Biochemist: What is the target, and how does the starting design sit on it?

The target is cyanobacterial CheW, possibly a single domain: MTLAKIASTESSQSGQKFLQFQLGTNVSALLEAKIVKEIIAVPEKEILPVPEMPNWVFGIYGYRSEILWMIDLKILLEYPSSWLSLADNHPRNRSLMTIVVCYQEQMLGLIVPNVQGIIEYNLSELHPPSSELFAPEILPFVEGHFTGNQQEIIMLLNPDEIFEYQKNRTVSSLSVIP

The starting design is a 68-residue minibinder: PVEEYKEVLEHLAKQFGVSDEVKEEFLEEIEEKEVTSYKEFRKVVEVFAEKYPEAEKILDKGLRPFRQ

Predicted structure:
Amino acid sequence: MTLAKIASTESSQSGQKFLQFQLGTNVSALLEAKIVKEIIAVPEKEILPVPEMPNWVFGIYGYRSEILWMIDLKILLEYPSSWLSLADNHPRNRSLMTIVVCYQEQMLGLIVPNVQGIIEYNLSELHPPSSELFAPEILPFVEGHFTGNQQEIIMLLNPDEIFEYQKNRTVSSLSVIP
Amino acid sequence: PVEEYKEVLEHLAKQFGVSDEVKEEFLEEIEEKEVTSYKEFRKVVEVFAEKYPEAEKILDKGLRPFRQ
Repeated sequence: MTLAKIASTESSQSGQKFLQFQLGTNVSALLEAKIVKEIIAVPEKEILPVPEMPNWVFGIYGYRSEILWMIDLKILLEYPSSWLSLADNHPRNRSLMTIVVCYQEQMLGLIVPNVQGIIEYNLSELHPPSSELFAPEILPFVEGHFTGNQQEIIMLLNPDEIFEYQKNRTVSSLSVIP
Repeated sequence: PVEEYKEVLEHLAKQFGVSDEVKEEFLEEIEEKEVTSYKEFRKVVEVFAEKYPEAEKILDKGLRPFRQ
């Protein structure tokens, strides 16, 4: 009996890498690192607004040889419940921290307040989404959550929902009951 | 909002290298149809992408997340 046999049995799964970022004062989230193409600072004045779009659509930005649609991820995830307009909270001459994601041959720029870095978690430690932890409006975007080193809850975002939300959902249709 | 959609088209045409001649016809259509919504804008883009090969990238790459 060799140590290699025992080690191979217990090390069949390695940790997966995630980009950790901040959404609010005490709100952190994760995206799988494999869909993150890069992190860039985009000058707000270089983003062209598009009229008659949902308020979580910040605008379009010329990115390399393509157009990057800029999505305010904080607004997208928090809008349904008790959110106030953030127009007054955005200084005019700032750069916006942007996570460039590429998923299923589509690309989005996700605007976030801050990026914290790359971290590893074991997927076996991922807890399923809980209606007791996440509001019904946010829950579809949550693939699950991890418990951080200080017992904080860190949500893993579902890229399928982020990309599907912009395609097929209009503002507030799910929150209206006839 | 017609003028704002013309500004959006100016940006897209510049990004994808659409000729001034096609761009101006596109801008005239936006004004003539009084485009004031994204749905209307997308329809005009769809027509121009079928008519002018150089405008295909506006639809396929420029509006990809919001084509539907």

Structural biologist: The binder's first helix lies across target Leu48, Val50, Pro51, Ile60 and Ile67, while its tail and Tyr38 gather around target Trp69. Every structure and outcome here is computed, with no experimental check.

Biochemist: The first design has binder mutations T36R, K61Y and F66V. What do the original residues touch?

Structural biologist: Thr36 grazes target Glu52, and Lys61 brushes target Glu66 and Ile67. Phe66 nestles among target Met53, Trp56, Val57, Trp69 and Gln166. Predicted affinity falls sharply, and no reliable pose emerges. Valine may underfill that hydrophobic site, though any of the mutations could be responsible.

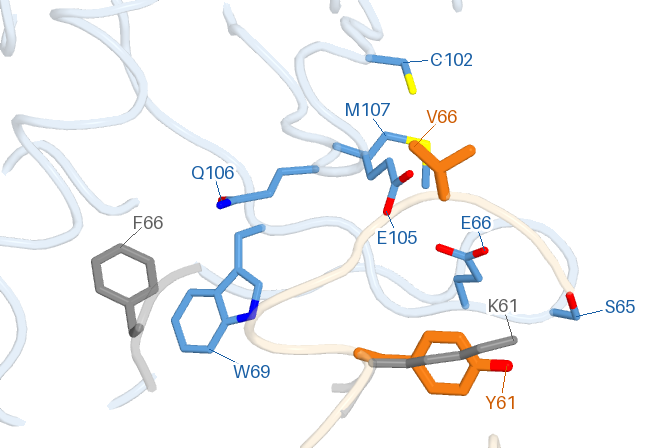
F66V and K61Y overlaid on the earlier pose near target Glu66, Trp69 and Met107, with old side chains gray, new ones orange and target residues blue. These views use one predicted model apiece and draw its polar contacts as dashes; a bond that most other predictions lack is treated as absent in the text.

Biochemist: What about V8I with Q15R?

Structural biologist: Val8 rests on target Val50. Gln15 lies against target Glu66 and Ile67, hydrogen-bonding to the backbone of target Arg64 and Glu66. The pair is predicted to weaken binding greatly. Ile8 adds target Leu48 and Arg15 adds a bond to the target Tyr63 backbone, but binder His11, Pro65 and Phe66 lose contacts. Perhaps the larger side chains disturb the fit elsewhere.

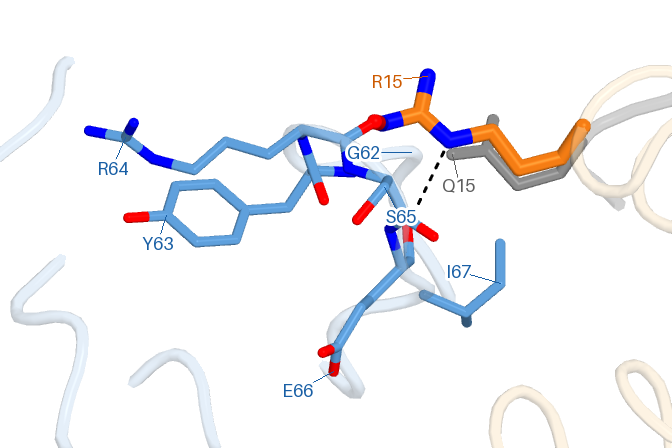
Q15R beside target Tyr63, Arg64 and Glu66.

Biochemist: And F16N with G62V?

Structural biologist: Phe16 covers target Glu66 and Ile67, and the Gly62 backbone hydrogen-bonds to target Trp69. This design is far inferior by the score and has no dependable placement. Asparagine gives up hydrophobic surface, and valine may crowd the close approach that glycine allows.

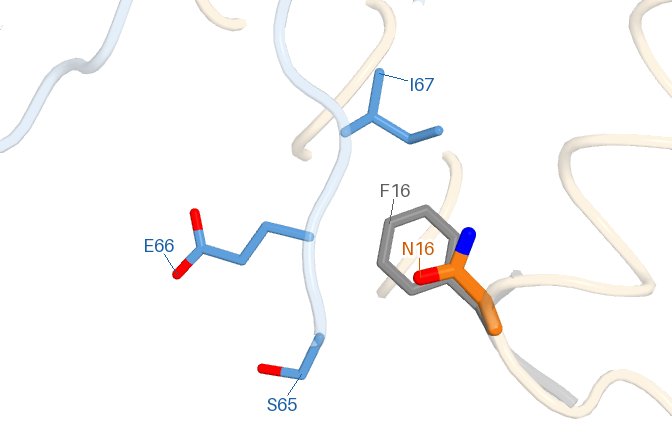
F16N on the earlier pose, near target Glu66 and Ile67.

Biochemist: How do T36I and F66T fare?

Structural biologist: Thr36 only skims target Glu52, whereas Phe66 occupies the site by target Met53 and Trp69. They are predicted to impair binding severely, leaving the pose uncertain. A small side chain again replaces the ring, a plausible cause, although position 36 also changes both times.

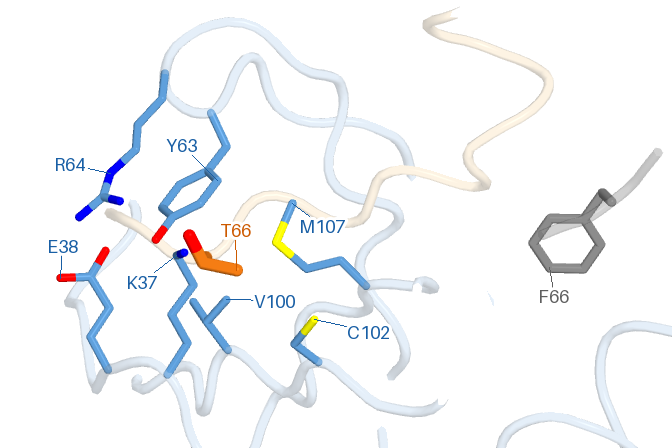
F66T superimposed on the earlier pose, with target Tyr63, Val100 and Met107.

Biochemist: Next come H11F and K43R.

Structural biologist: His11 sits on target Leu48 and Ile60; Lys43, in the third helix, has no lasting target contact. The pair is predicted to strengthen binding and becomes the running best. Phe11 keeps those partners and adds target Tyr61, Gly62 and Ile67, while Arg43 stays clear. A nonpolar ring probably suits this greasy patch better than polar histidine, though H11F is never tried alone.

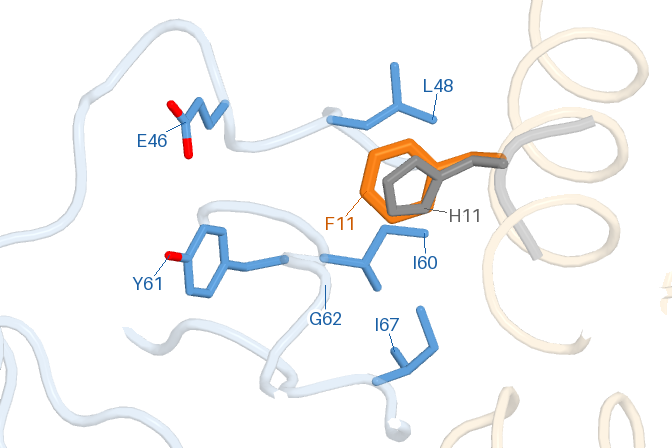
H11F among target Leu48, Ile60, Tyr61 and Ile67.

Biochemist: What happens on adding E4Y and S37R to that?

Structural biologist: Glu4 leans on target Pro51, and Ser37 lightly touches target Glu52. Predicted affinity drops steeply. Tyr4 gains a hydrogen bond to the target Pro49 backbone and Arg37 grazes target Ile177, but the binder shifts. Its Tyr5 and Val8 leave target Pro51 and Val50, which may cost more than the new contacts repay.

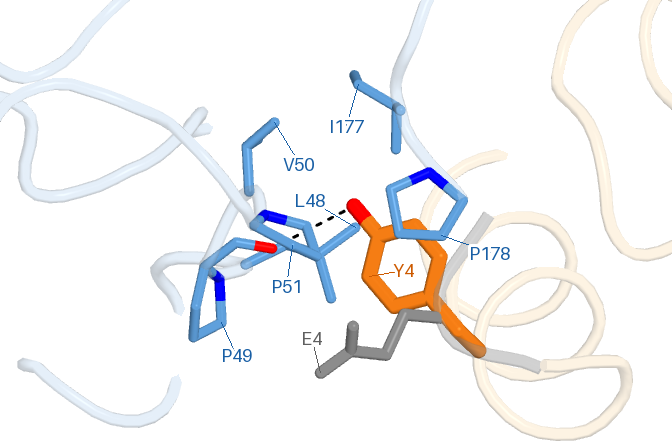
E4Y near target Pro49, Val50 and Pro51.

Biochemist: Now take E25A, E40Q and K61R.

Structural biologist: Neither glutamate touches the target steadily, and Lys61 just brushes target Ile67. This design is superior by the score, so all three mutations join the running best. Arg61 forms a salt bridge with target Glu66 and a hydrogen bond to the target Ser65 backbone, and binder Pro65 rests on target Leu108. Arginine's long reach and broad charged tip likely help. Ala25 and Gln40 remain off the interface, but could contribute too.

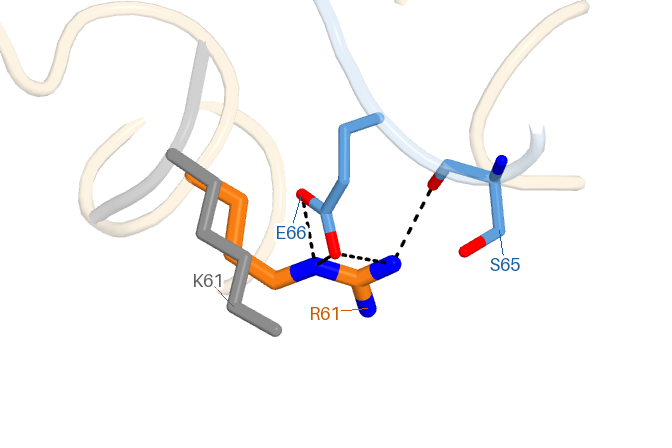
K61R beside target Ser65 and Glu66.

Biochemist: What do E4M, Y5V and F16H do?

Structural biologist: Glu4 and Tyr5 both lie on target Pro51, with Tyr5 also bonding to its backbone, and Phe16 covers target Ile67. The mutations are predicted to weaken binding drastically, and no convincing pose remains. Valine lacks tyrosine's ring and hydroxyl, and histidine is more polar than phenylalanine, so both ends of the helix may lose their hold.

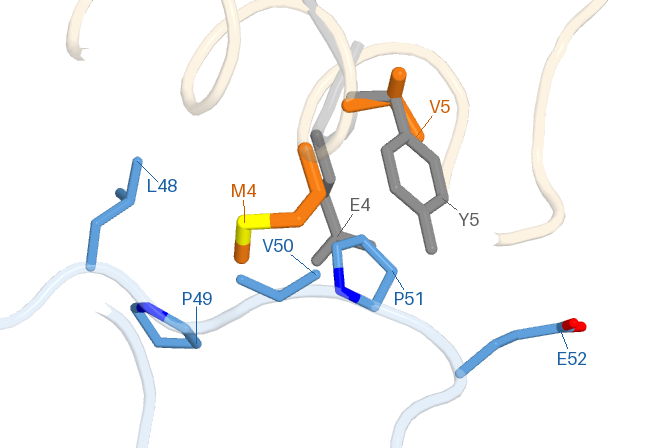
Y5V and E4M placed on the earlier pose, by target Val50, Pro51 and Glu52.

Biochemist: And E7M, L12D and Y38R?

Structural biologist: Glu7 skims target Leu48, Leu12 sits on target Ile60 and Ile67, and Tyr38 meets target Met53 and Thr170. Predicted affinity plunges, with the binder's position unresolved. Charges at 12 and 38 would face nonpolar side chains, probably shedding water with no partner to compensate.

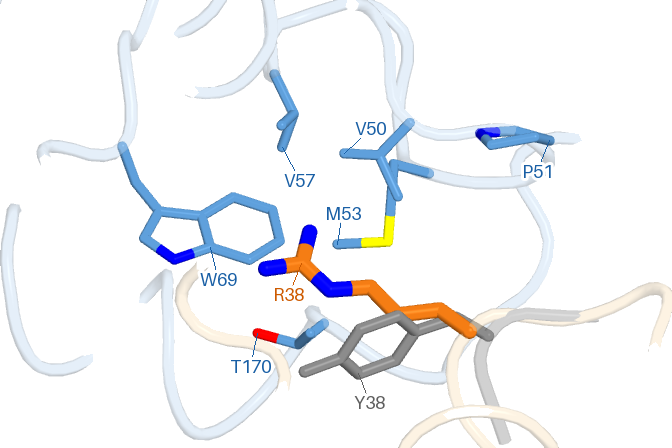
Y38R overlaid on the earlier pose, near target Met53, Trp69 and Thr170.

Biochemist: Consider E4S, F11Y and Y38E.

Structural biologist: Glu4 contacts target Pro51, Phe11 fills the patch around target Ile60, and Tyr38 lies against target Met53. The result is much inferior to the running best by the score, without a trustworthy pose. An acid beside methionine or a buried hydroxyl at 11 could be costly, but their effects cannot be separated.

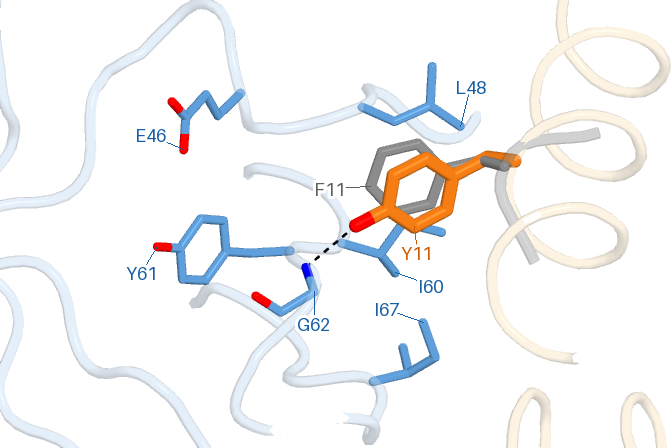
F11Y with target Leu48, Ile60 and Tyr61.

Biochemist: What of R61L with Q68R?

Structural biologist: Arg61 holds target Ser65 and Glu66, while Gln68 grazes target Lys167 and Val171. These are predicted to impair binding heavily. Leu61 merely brushes target Ile67, and Arg68 finds no steady partner. The pose moves, and binder Gly62 and Pro65 lose target Trp69. The missing salt bridge may have helped position the tail.

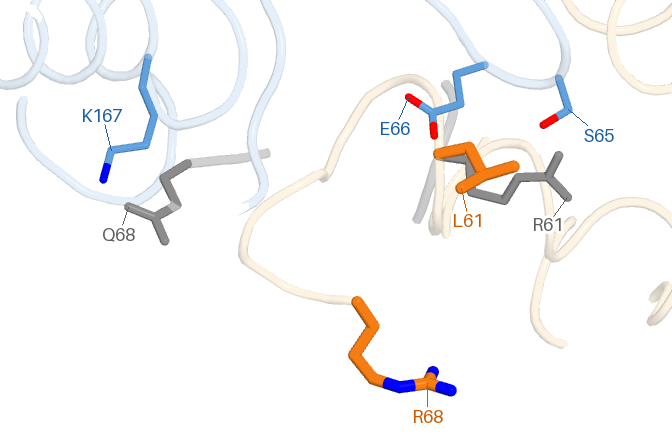
R61L and Q68R with target Ser65, Glu66 and Lys167.

Biochemist: Suppose V8W is combined with F16N.

Structural biologist: Val8 fits against target Leu48 and Val50, and Phe16 against target Ile67. Predicted affinity falls a long way, and the complex has no credible arrangement. Tryptophan may be too bulky there, and F16N also appeared in an earlier losing design.

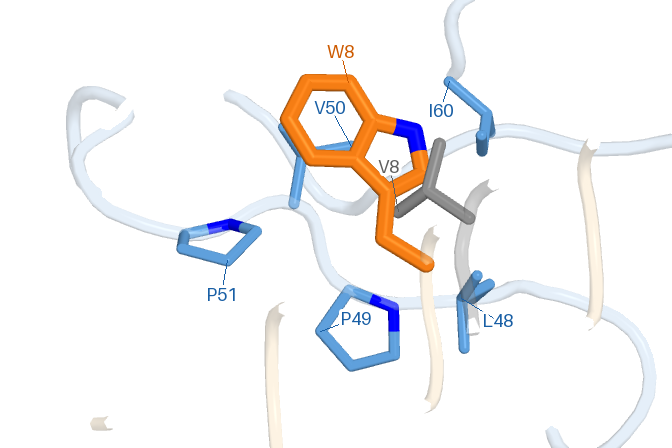
V8W near target Leu48, Val50 and Ile60.

Biochemist: How about E4L, R64G and F66W?

Structural biologist: Glu4 rests on target Pro51, Arg64 bonds to the target Glu105 backbone, and Phe66 sits in its site by target Trp69. Together they are predicted to weaken binding markedly. Leu4 keeps its contact, but Gly64 and Trp66 make no stable ones, and binder Pro65 leaves target Trp69 and Leu108. The tail seems to disengage, perhaps because glycine loosens it or the larger ring does not fit.

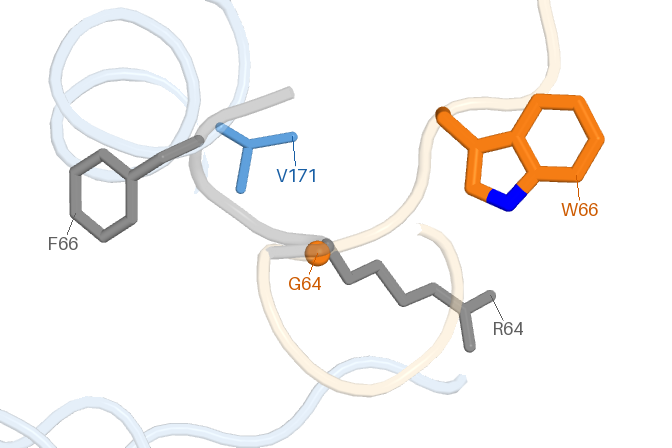
F66W and R64G near target Val171, with the old binder laid onto the new pose.

Biochemist: Then F11R, Q15Y and Y38F?

Structural biologist: Phe11 spans target Leu48, Ile60, Tyr61 and Ile67; Gln15 bonds to the backbone of target Arg64 and Glu66; Tyr38 touches target Met53 and Thr170. The design is inferior by the score, though not drastically. Tyr15 retains the backbone bonds and Phe38 stays on target Met53, but Arg11 keeps only target Leu48. Binder Arg64 replaces Arg61 in the salt bridge, and binder Phe66 loses target Met53 and Val57. Reduced hydrophobic packing is a likely cause.

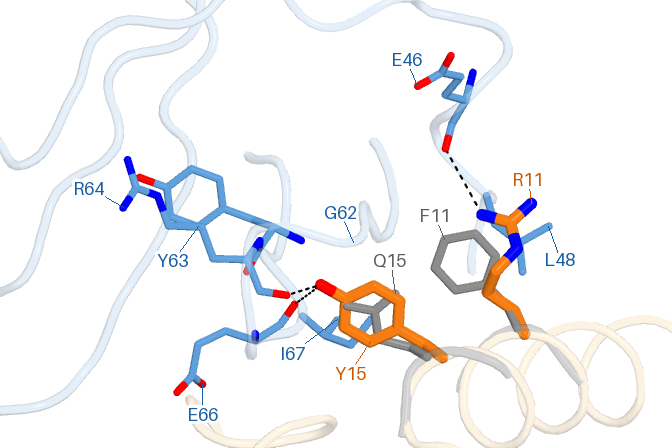
Q15Y and F11R with target Leu48, Arg64, Glu66 and Ile67.

Biochemist: And Q15M, Y38L and P65S?

Structural biologist: Gln15 supplies those backbone bonds, Tyr38 lies on target Met53, and Pro65 rests on target Trp69 and Leu108. Predicted affinity declines sharply. Met15 packs but loses the bonds, Leu38 moves to target Glu52 and Leu174, and Ser65 hydrogen-bonds to target Trp69. The binder shifts, its Val8 and Leu12 leaving target Val50 and Ile60, so the new bonds apparently cannot replace the lost fit.

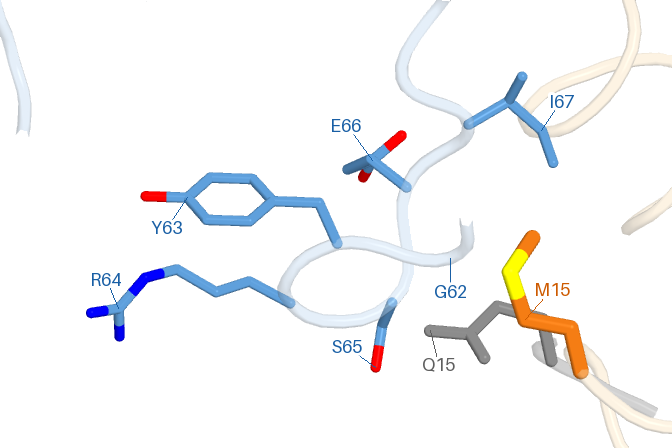
Q15M beside target Arg64, Glu66 and Ile67.

Biochemist: Which design is best overall?

Structural biologist: The one carrying H11F, E25A, E40Q, K43R and K61R. It is far superior to the start by the score, with a confidently predicted interface.

Its sequence is: PVEEYKEVLEFLAKQFGVSDEVKEAFLEEIEEKEVTSYKQFRRVVEVFAEKYPEAEKILDRGLRPFRQ

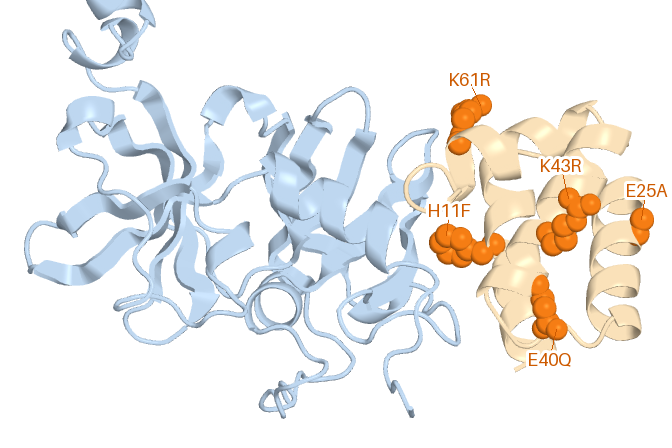
The final complex, with the target pale blue, the binder pale orange and the mutated side chains as orange spheres.

Biochemist: So what does this target want from a binder?

Structural biologist: The predictions favor a nonpolar helix face over target Leu48, Val50, Ile60 and Ile67, built from compact Val8, Leu12 and phenylalanines at 11 and 16. At its ends, binder Tyr5 and Gln15 hydrogen-bond to the target backbone. They also favor an uncharged aromatic at binder position 38 against target Met53, and arginine at 61 facing target Glu66. Binder Gly62, Pro65 and Phe66 hold target Trp69, with binder Arg64 bonding alongside to target Glu105.

Since the mutations come in groups, each preference is an inference. The predictions argue against polar or charged groups on the hydrophobic patches, extra bulk at binder position 8, resizing the ring at 66, and trading established packing for a new hydrogen bond.